The target is an anti-sigma factor antagonist from Cytophagales.

Target sequence: MVEISTKEEADYCLIEVNGEVDASSSIELDDAIKAALEKKLNLLIDLQKLDYISSAGLGVFISYLEEFKENERKMILFGLQPKVREVFEILGLQHIIKMVDTKSEGIDAV

Starting nanobody binder, numbered sequentially along the chain: EVQLVESGGGLVQAGGSLRLSCVASGINISNHILAWYRQPPGNERDWVATIHGRTKLYADSVKGRFTVSRDNAKNTLYLQMNSLEPEDTATYYCWDMDSRIWGQGTLVTVSS

Predicted structure:
Amino acid sequence: MVEISTKEEADYCLIEVNGEVDASSSIELDDAIKAALEKKLNLLIDLQKLDYISSAGLGVFISYLEEFKENERKMILFGLQPKVREVFEILGLQHIIKMVDTKSEGIDAV
Amino acid sequence: EVQLVESGGGLVQAGGSLRLSCVASGINISNHILAWYRQPPGNERDWVATIHGRTKLYADSVKGRFTVSRDNAKNTLYLQMNSLEPEDTATYYCWDMDSRIWGQGTLVTVSS
């Protein structure tokens, strides 16, 4: 079960993820990211309430890496909980995806 | 029982090539995010590569020399290592995101 909300700001789109992202719920995350990219906005993703992520869910972020680069837009993640952050780090994603601790740090990185 | 078993390690001269395999049993890894790690003697484990679908990500130190791939029919992850350098000497491990399991490792030694 996941709740995803999107808020459009002047310089970025904020996506808030609450709950679990797995194979059944990853489509909702994919749709939200796609919509932001179509509007040519930088993307700030609030993961403070992300409790669990599977390969299908995390794969959504991975699948957009090249497209954000090609469109010269940033995808910035913030607020990863320790157990979820550990998974990102084991996969080396901290070297490839901009991950920060707080929303203000994320806004500064836009 | 879920297991990941690495193989293909050995002794190779600098400039040589090796292909590592990681065979999964007890799970189907075809839709999983998978990674290769290495642990040089006396050092911490370092990330090498990650694969998801057609997306392949590499540490800067191996980019252009190593290629990660998978064969879904054989439930196997591969690491092709070319232009090997003594700095590549390490025990290489595979890791599966969804099962959270490491393999036992396979030793690669690159002599100068």

Every structure and effect described here comes from a computed prediction rather than a measurement.

Is T50V+L57Y favourable or unfavourable for binding, compared with the starting design?

Prediction: Strongly unfavourable. Both mutations lie in the binder's CDR2. T50 hydrogen-bonds to the backbone of target L91, whereas valine, lacking a hydroxyl, only rests against that residue. Y57 makes its own bond to that backbone and trades target L65 for I62 and L93, while binder Y37 loses its bond to the target's E89 backbone. The missing hydrogen bonds may outweigh the gains. The starting design remains the incumbent, the best so far.

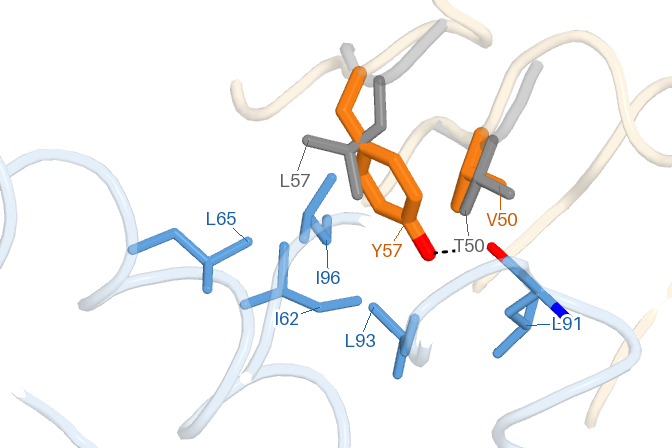
T50V and L57Y beside target I62, L65, L91, L93 and I96, with old side chains gray, new ones orange and target residues blue. These views use one predicted model apiece and draw its polar contacts as dashes; the text goes by what most predictions agree on, which may be fewer bonds.

Should L57G+D98E be avoided?

Prediction: Yes, binding drops sharply. Glycine has no side chain to replace the binder's L57 against target L65 and I96. In CDR3, D98 hydrogen-bonds to both the side chain and backbone of target S55, but the longer glutamate only grazes it. Binder I33 and Y37 also lose hydrogen bonds, so both nonpolar and polar contacts suffer.

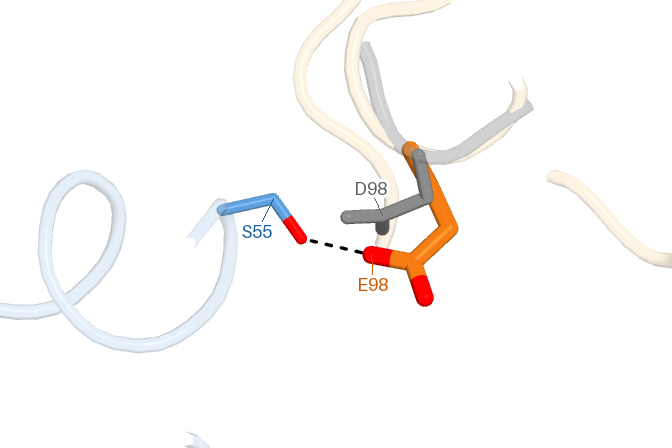
D98E near target S55, with the old binder laid onto the new pose.

How would binding shift if the binder took on I33V+D98P?

Prediction: It would likely weaken. In CDR1, valine keeps the backbone bond to target S55 but, one carbon smaller than isoleucine, no longer reaches target L58. Proline still lies against S55, yet cannot reproduce the hydrogen bonds of binder D98. Either loss could explain the decline.

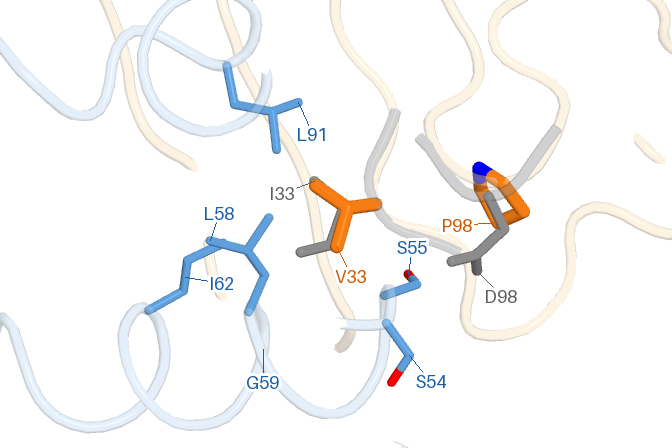
I33V and D98P with target S54, S55, L58, G59, I62 and L91.

Is the H32V+I33F+L57Y variant expected to bind the target more strongly?

Prediction: Yes, it appears to bind more strongly. The binder's F33 keeps the isoleucine's contacts and adds target G59, where the absence of a side chain may leave room for a ring. Y57 exchanges target L65 for I62 while retaining I96. Binder position 32, in CDR1, only brushes target S55 before and after. Broader aromatic packing may help, though no mutation can be credited alone. This variant becomes the incumbent.

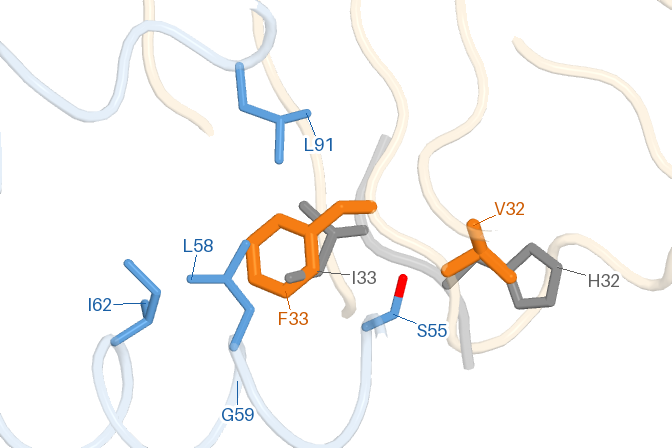
I33F and H32V with target S55, L58, G59, I62 and L91.

What does L34I+Y57R+W95F do to the binder's affinity?

Prediction: Lowers it greatly, and no reliable bound structure emerges. In the incumbent, Y57 lies against target I62 and I96, an oily surface that probably suits charged arginine poorly. The binder's CDR3 residue W95 covers target V87, I90 and L91, which a smaller ring might do less well. Binder L34, in CDR1, has only marginal contact with L91.

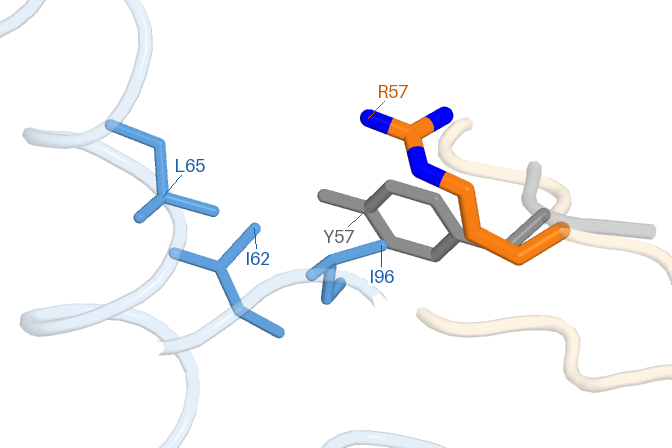
Y57R with target I62, L65 and I96.

Is F33E+T50H+R100P favourable or unfavourable for binding?

Prediction: Very unfavourable, with no dependable binding mode. Glutamate would bring a charge to where binder F33 meets target L58, I62 and L91. Histidine may be too bulky to copy the bond from binder T50 to the L91 backbone. Proline removes the CDR3 arginine that touches target V87 and bonds to the target's I53 backbone.

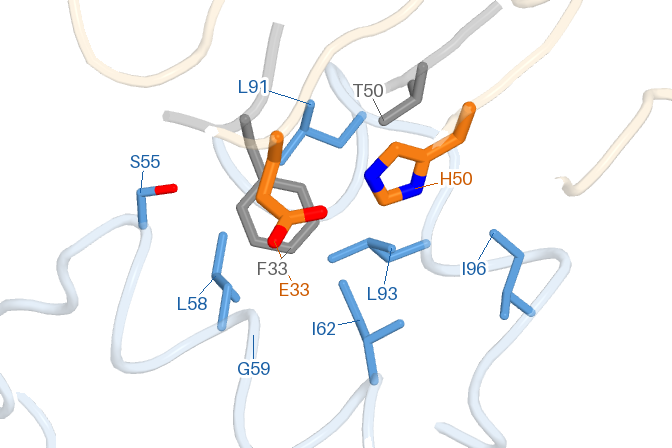
F33E and T50H with target S55, L58, G59, I62, L91, L93 and I96.

Should F33I+M97D be avoided?

Prediction: No, it boosts binding. In CDR3, aspartate gives up the methionine's contacts with target I53, S54, L58 and V87, but position 97 now hydrogen-bonds to target S55 through both backbone and side chain. A carboxylate is a natural partner for a serine hydroxyl, which may explain the gain.

The restored I33 loses target G59 and the backbone bond to S55, while binder H52 and T55 settle against target I62. This variant becomes the incumbent, carrying H32V+L57Y+M97D relative to the start.

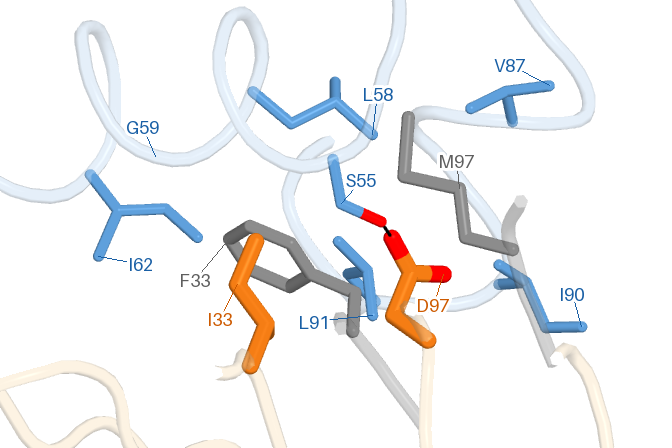
F33I and M97D with target S55, L58, G59, I62, V87, I90 and L91.

How would binding shift if the binder took on I33F+Y57M?

Prediction: It would likely weaken a great deal. The incumbent's Y57 spans target I62, L65, G92, L93 and I96 and bonds to the L91 backbone, whereas methionine keeps only L93 and I96. F33 regains target G59, but binder H52 loses G59 and I62. Since F33 appears in an earlier improvement, losing the tyrosine is the likelier cause.

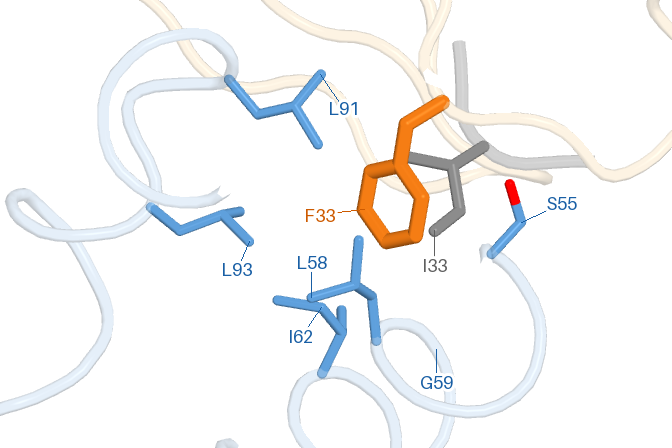
I33F with target S55, L58, G59, I62, L91 and L93.

Is the I33T+Y57Q variant expected to bind more strongly?

Prediction: No, it appears to bind far more weakly. Threonine adds hydrogen bonds to target S55 but gives up target L58 and I62, and binder D97 loses its side-chain bond to S55. Glutamine retains only target L65 and I96 among the tyrosine's partners. The new polar bonds seem a poor exchange for the lost nonpolar packing.

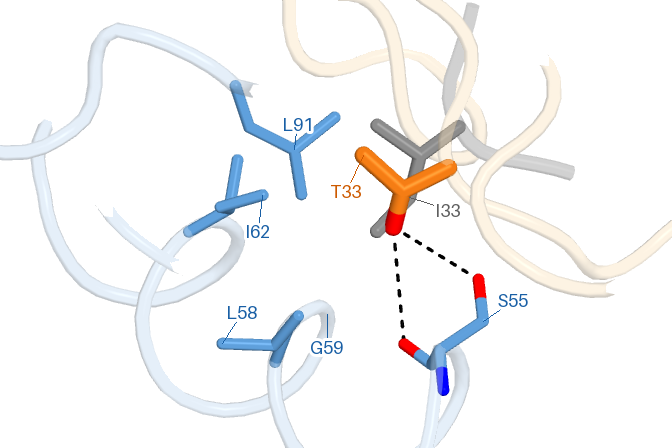
I33T with target S55, L58, G59, I62 and L91.

What does Y57V+W95L+D98T do to the binder's affinity?

Prediction: Lowers it substantially. The short valine reaches only target I96, and the binder's framework residue W47 loses its bond and packing with target L91. Leucine preserves the contact of binder W95 with target I90, and binder position 98 hardly meets target S55 either way. The contacts point mainly to the shrinkage at 57.

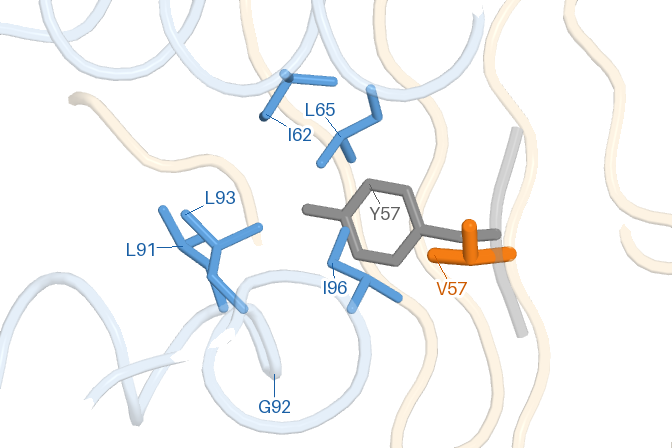
Y57V with target I62, L65, L91, G92, L93 and I96.

Is Y57L+D97Q favourable or unfavourable for binding?

Prediction: Strongly unfavourable. Returning to leucine keeps target L65 and I96 but forfeits I62, G92, L93 and the bond to the L91 backbone. Q97 reaches target L58 and V87, yet replaces the aspartate's bonds to target S55 with one to its backbone alone. The added packing apparently cannot make up for these losses.

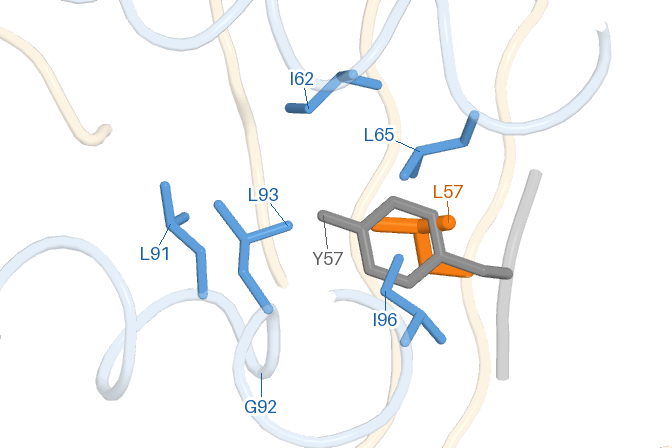
Y57L with target I62, L65, L91, G92, L93 and I96.

Should N31D+T55V be avoided?

Prediction: Not necessarily; it looks neutral. Binder position 31, in CDR1, makes no lasting target contact as either residue. In CDR2, valine resembles threonine in shape and keeps target I62, though it loses L65. The hydroxyl of binder T55 therefore seems dispensable. The incumbent stays.

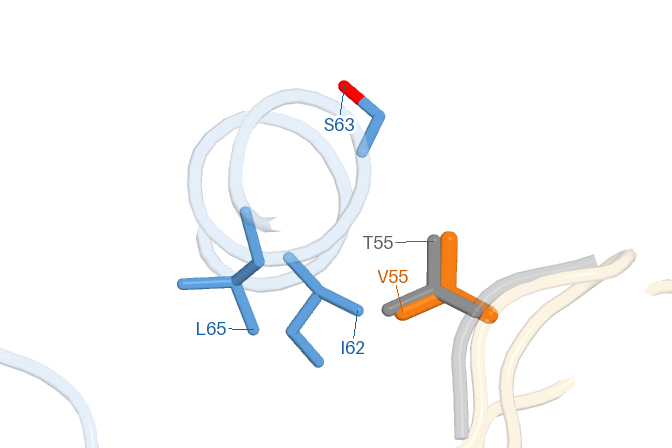
T55V with target I62, S63 and L65.

How would binding shift if the binder took on Y57R+R100L?

Prediction: It would likely weaken severely, and the model cannot place the binder reliably. Binder R100 only skims target V87 and I90 in the incumbent, so there is little direct contact to lose. Exchanging the tyrosine's broad, mostly nonpolar footprint for a flexible, charged side chain is the more plausible problem.

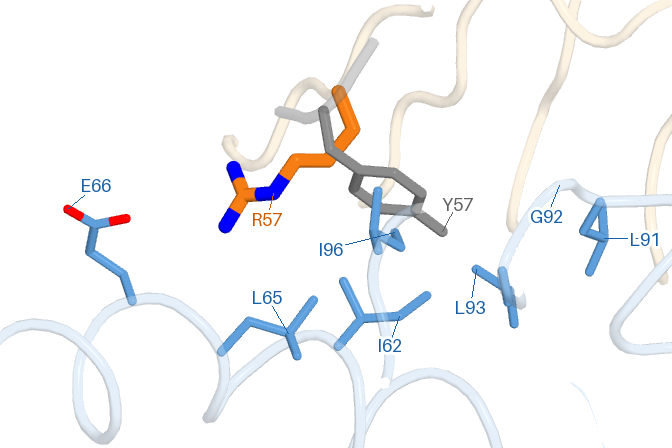
Y57R with target I62, L65, E66, L91, G92, L93 and I96.

Is the T50F+Y57V variant expected to bind more strongly?

Prediction: No, it appears far weaker, with no trustworthy arrangement of the complex. Binder T50 and Y57 both hydrogen-bond to the backbone of target L91, and neither replacement has a side chain that can. Phenylalanine may also crowd the space that threonine occupies.

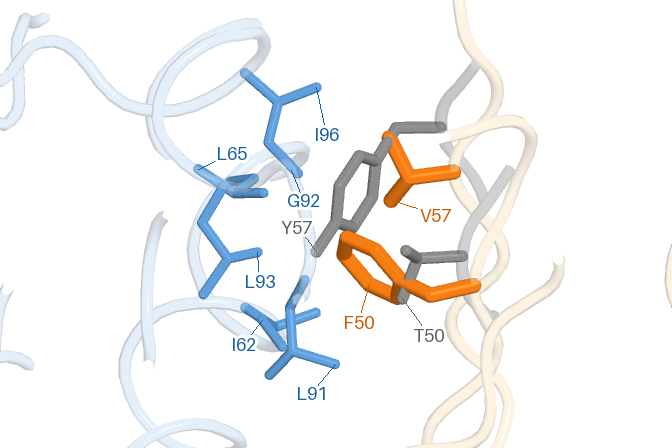
Y57V and T50F with target I62, L65, L91, G92, L93 and I96.

What does H52E+Y57T+R100L do to the binder's affinity?

Prediction: Lowers it sharply, leaving the bound position uncertain. The binder's CDR2 residue H52 lies against target G59 and I62, neither of which offers glutamate a countercharge. Threonine has a hydroxyl but is probably too short to stand in for Y57. The peripheral R100 seems less likely to matter.

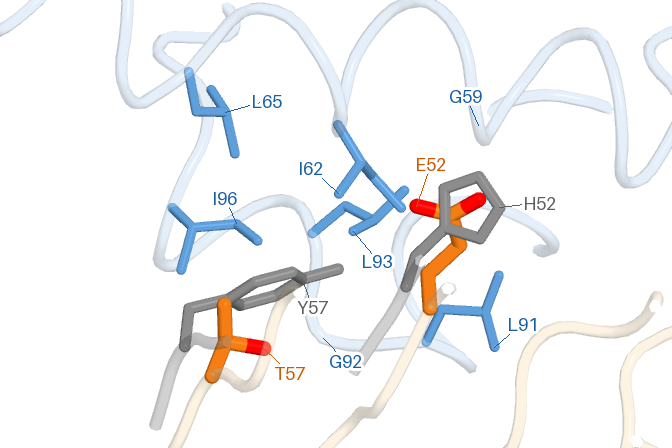
Y57T and H52E with target G59, I62, L65, L91, G92, L93 and I96.

Is T50K+Y57I+D97E favourable or unfavourable for binding?

Prediction: Very unfavourable, and no convincing complex forms in the model. Lysine would put a long, charged chain where binder T50 bonds to target L91, and isoleucine lacks the tyrosine's ring and hydroxyl. Glutamate keeps the charge of binder D97, but its extra length may spoil the fit to target S55.

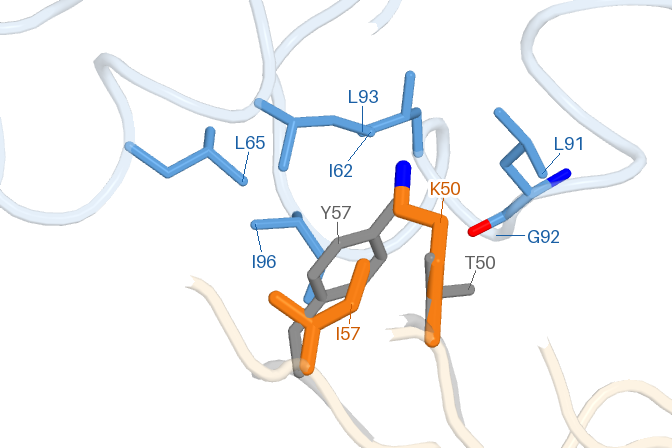
Y57I and T50K with target I62, L65, L91, G92, L93 and I96, the variant laid onto the earlier design's pose.

Should Y57V+W95E be avoided?

Prediction: Yes, binding drops steeply, and the binder's placement is unresolved. Valine again removes the tyrosine's reach, while glutamate would set a charge against target I90, the nonpolar partner of binder W95. The earlier variant with V57 and L95 keeps a defined complex, hinting that position 95 tolerates a nonpolar residue better than an acid.

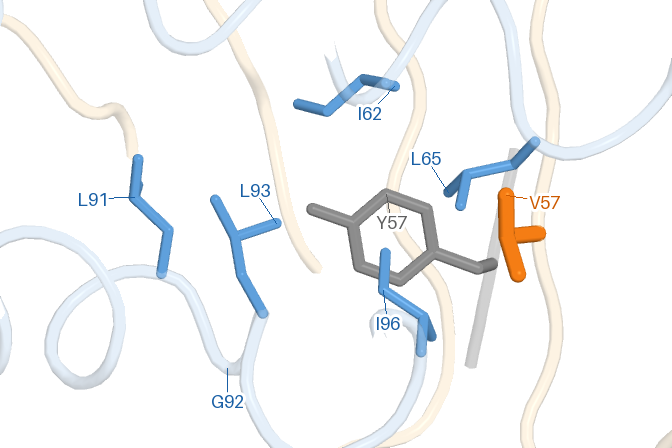
Y57V with target I62, L65, L91, G92, L93 and I96.

How would binding shift if the binder took on Y57L+D97L?

Prediction: It would likely weaken greatly, with no credible bound structure. Neither leucine side chain can hydrogen-bond, as binder Y57 does with target L91 and binder D97 does with target S55. Y57L+D97Q still yields a defined complex, suggesting that a polar group at 97 helps in this setting.

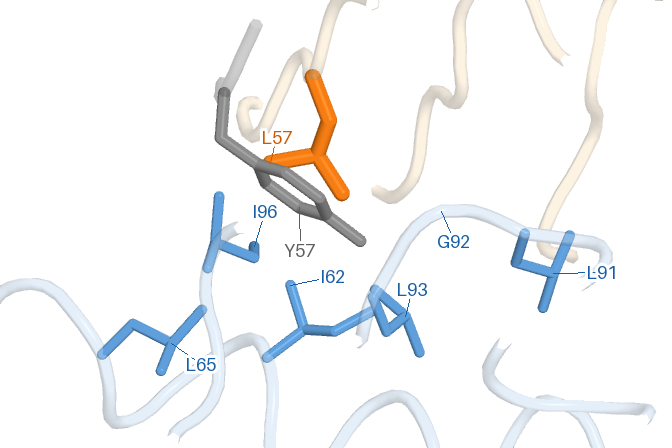
Y57L with target I62, L65, L91, G92, L93 and I96.

Is the I33Q+Y58P variant expected to bind more strongly?

Prediction: No, it appears to bind much more weakly. Glutamine gains hydrogen bonds to target S55 but loses target L58. Binder Y58, in CDR2, only brushes target I96, and proline makes no lasting contact. However, the neighbouring Y57 slips off target I62 and L65, perhaps because proline distorts the binder's backbone.

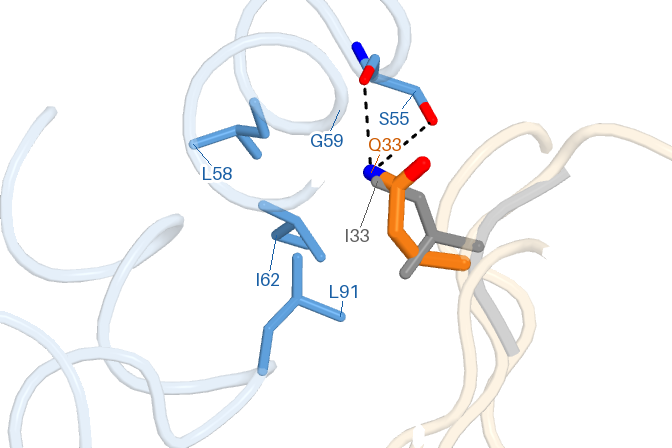
I33Q with target S55, L58, G59, I62 and L91.

The best design overall is the incumbent, H32V+L57Y+M97D. Its modelled interface is confident, and it is predicted to bind far better than the starting design.

Final sequence: EVQLVESGGGLVQAGGSLRLSCVASGINISNVILAWYRQPPGNERDWVATIHGRTKYYADSVKGRFTVSRDNAKNTLYLQMNSLEPEDTATYYCWDDDSRIWGQGTLVTVSS

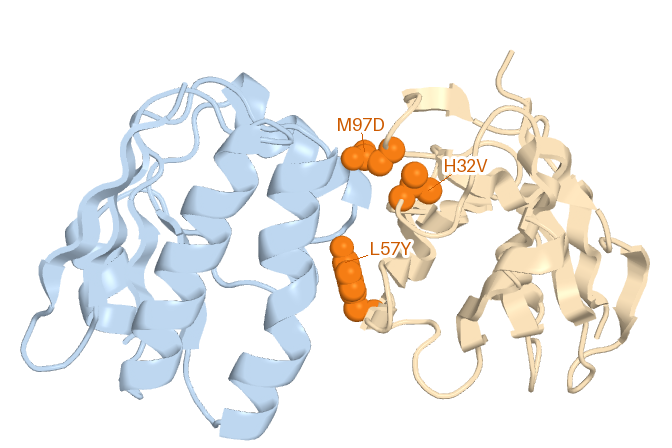
The whole final complex, with the target pale blue, the binder pale orange and side chains that differ from the start as orange spheres.

The predictions favour a binder that covers the target's largely helical, nonpolar patch around L58, I62, L65, I90, L91, L93 and I96, while hydrogen-bonding to S55 and the L91 backbone. Mutations always come in groups here, so individual preferences are inferences.

On the binder, tyrosine at 57 supplies both broad packing and a bond to target L91. Every variant replacing it fares far worse, although introducing it alongside T50V also fares badly. Position 50 appears to need a small hydroxyl-bearing side chain, and 97 favours aspartate facing target S55. Position 33 suits a sizeable nonpolar residue, isoleucine or phenylalanine. Binder Y37 and W95 against target I90, W47 against L91, and H52 against G59 and I62 complete the interface, while 31 and 55 tolerate conservative changes.

The predictions argue against charges facing the nonpolar patch, smaller residues at 57, proline beside it at 58, and trading the packing at 33 for extra hydrogen bonds.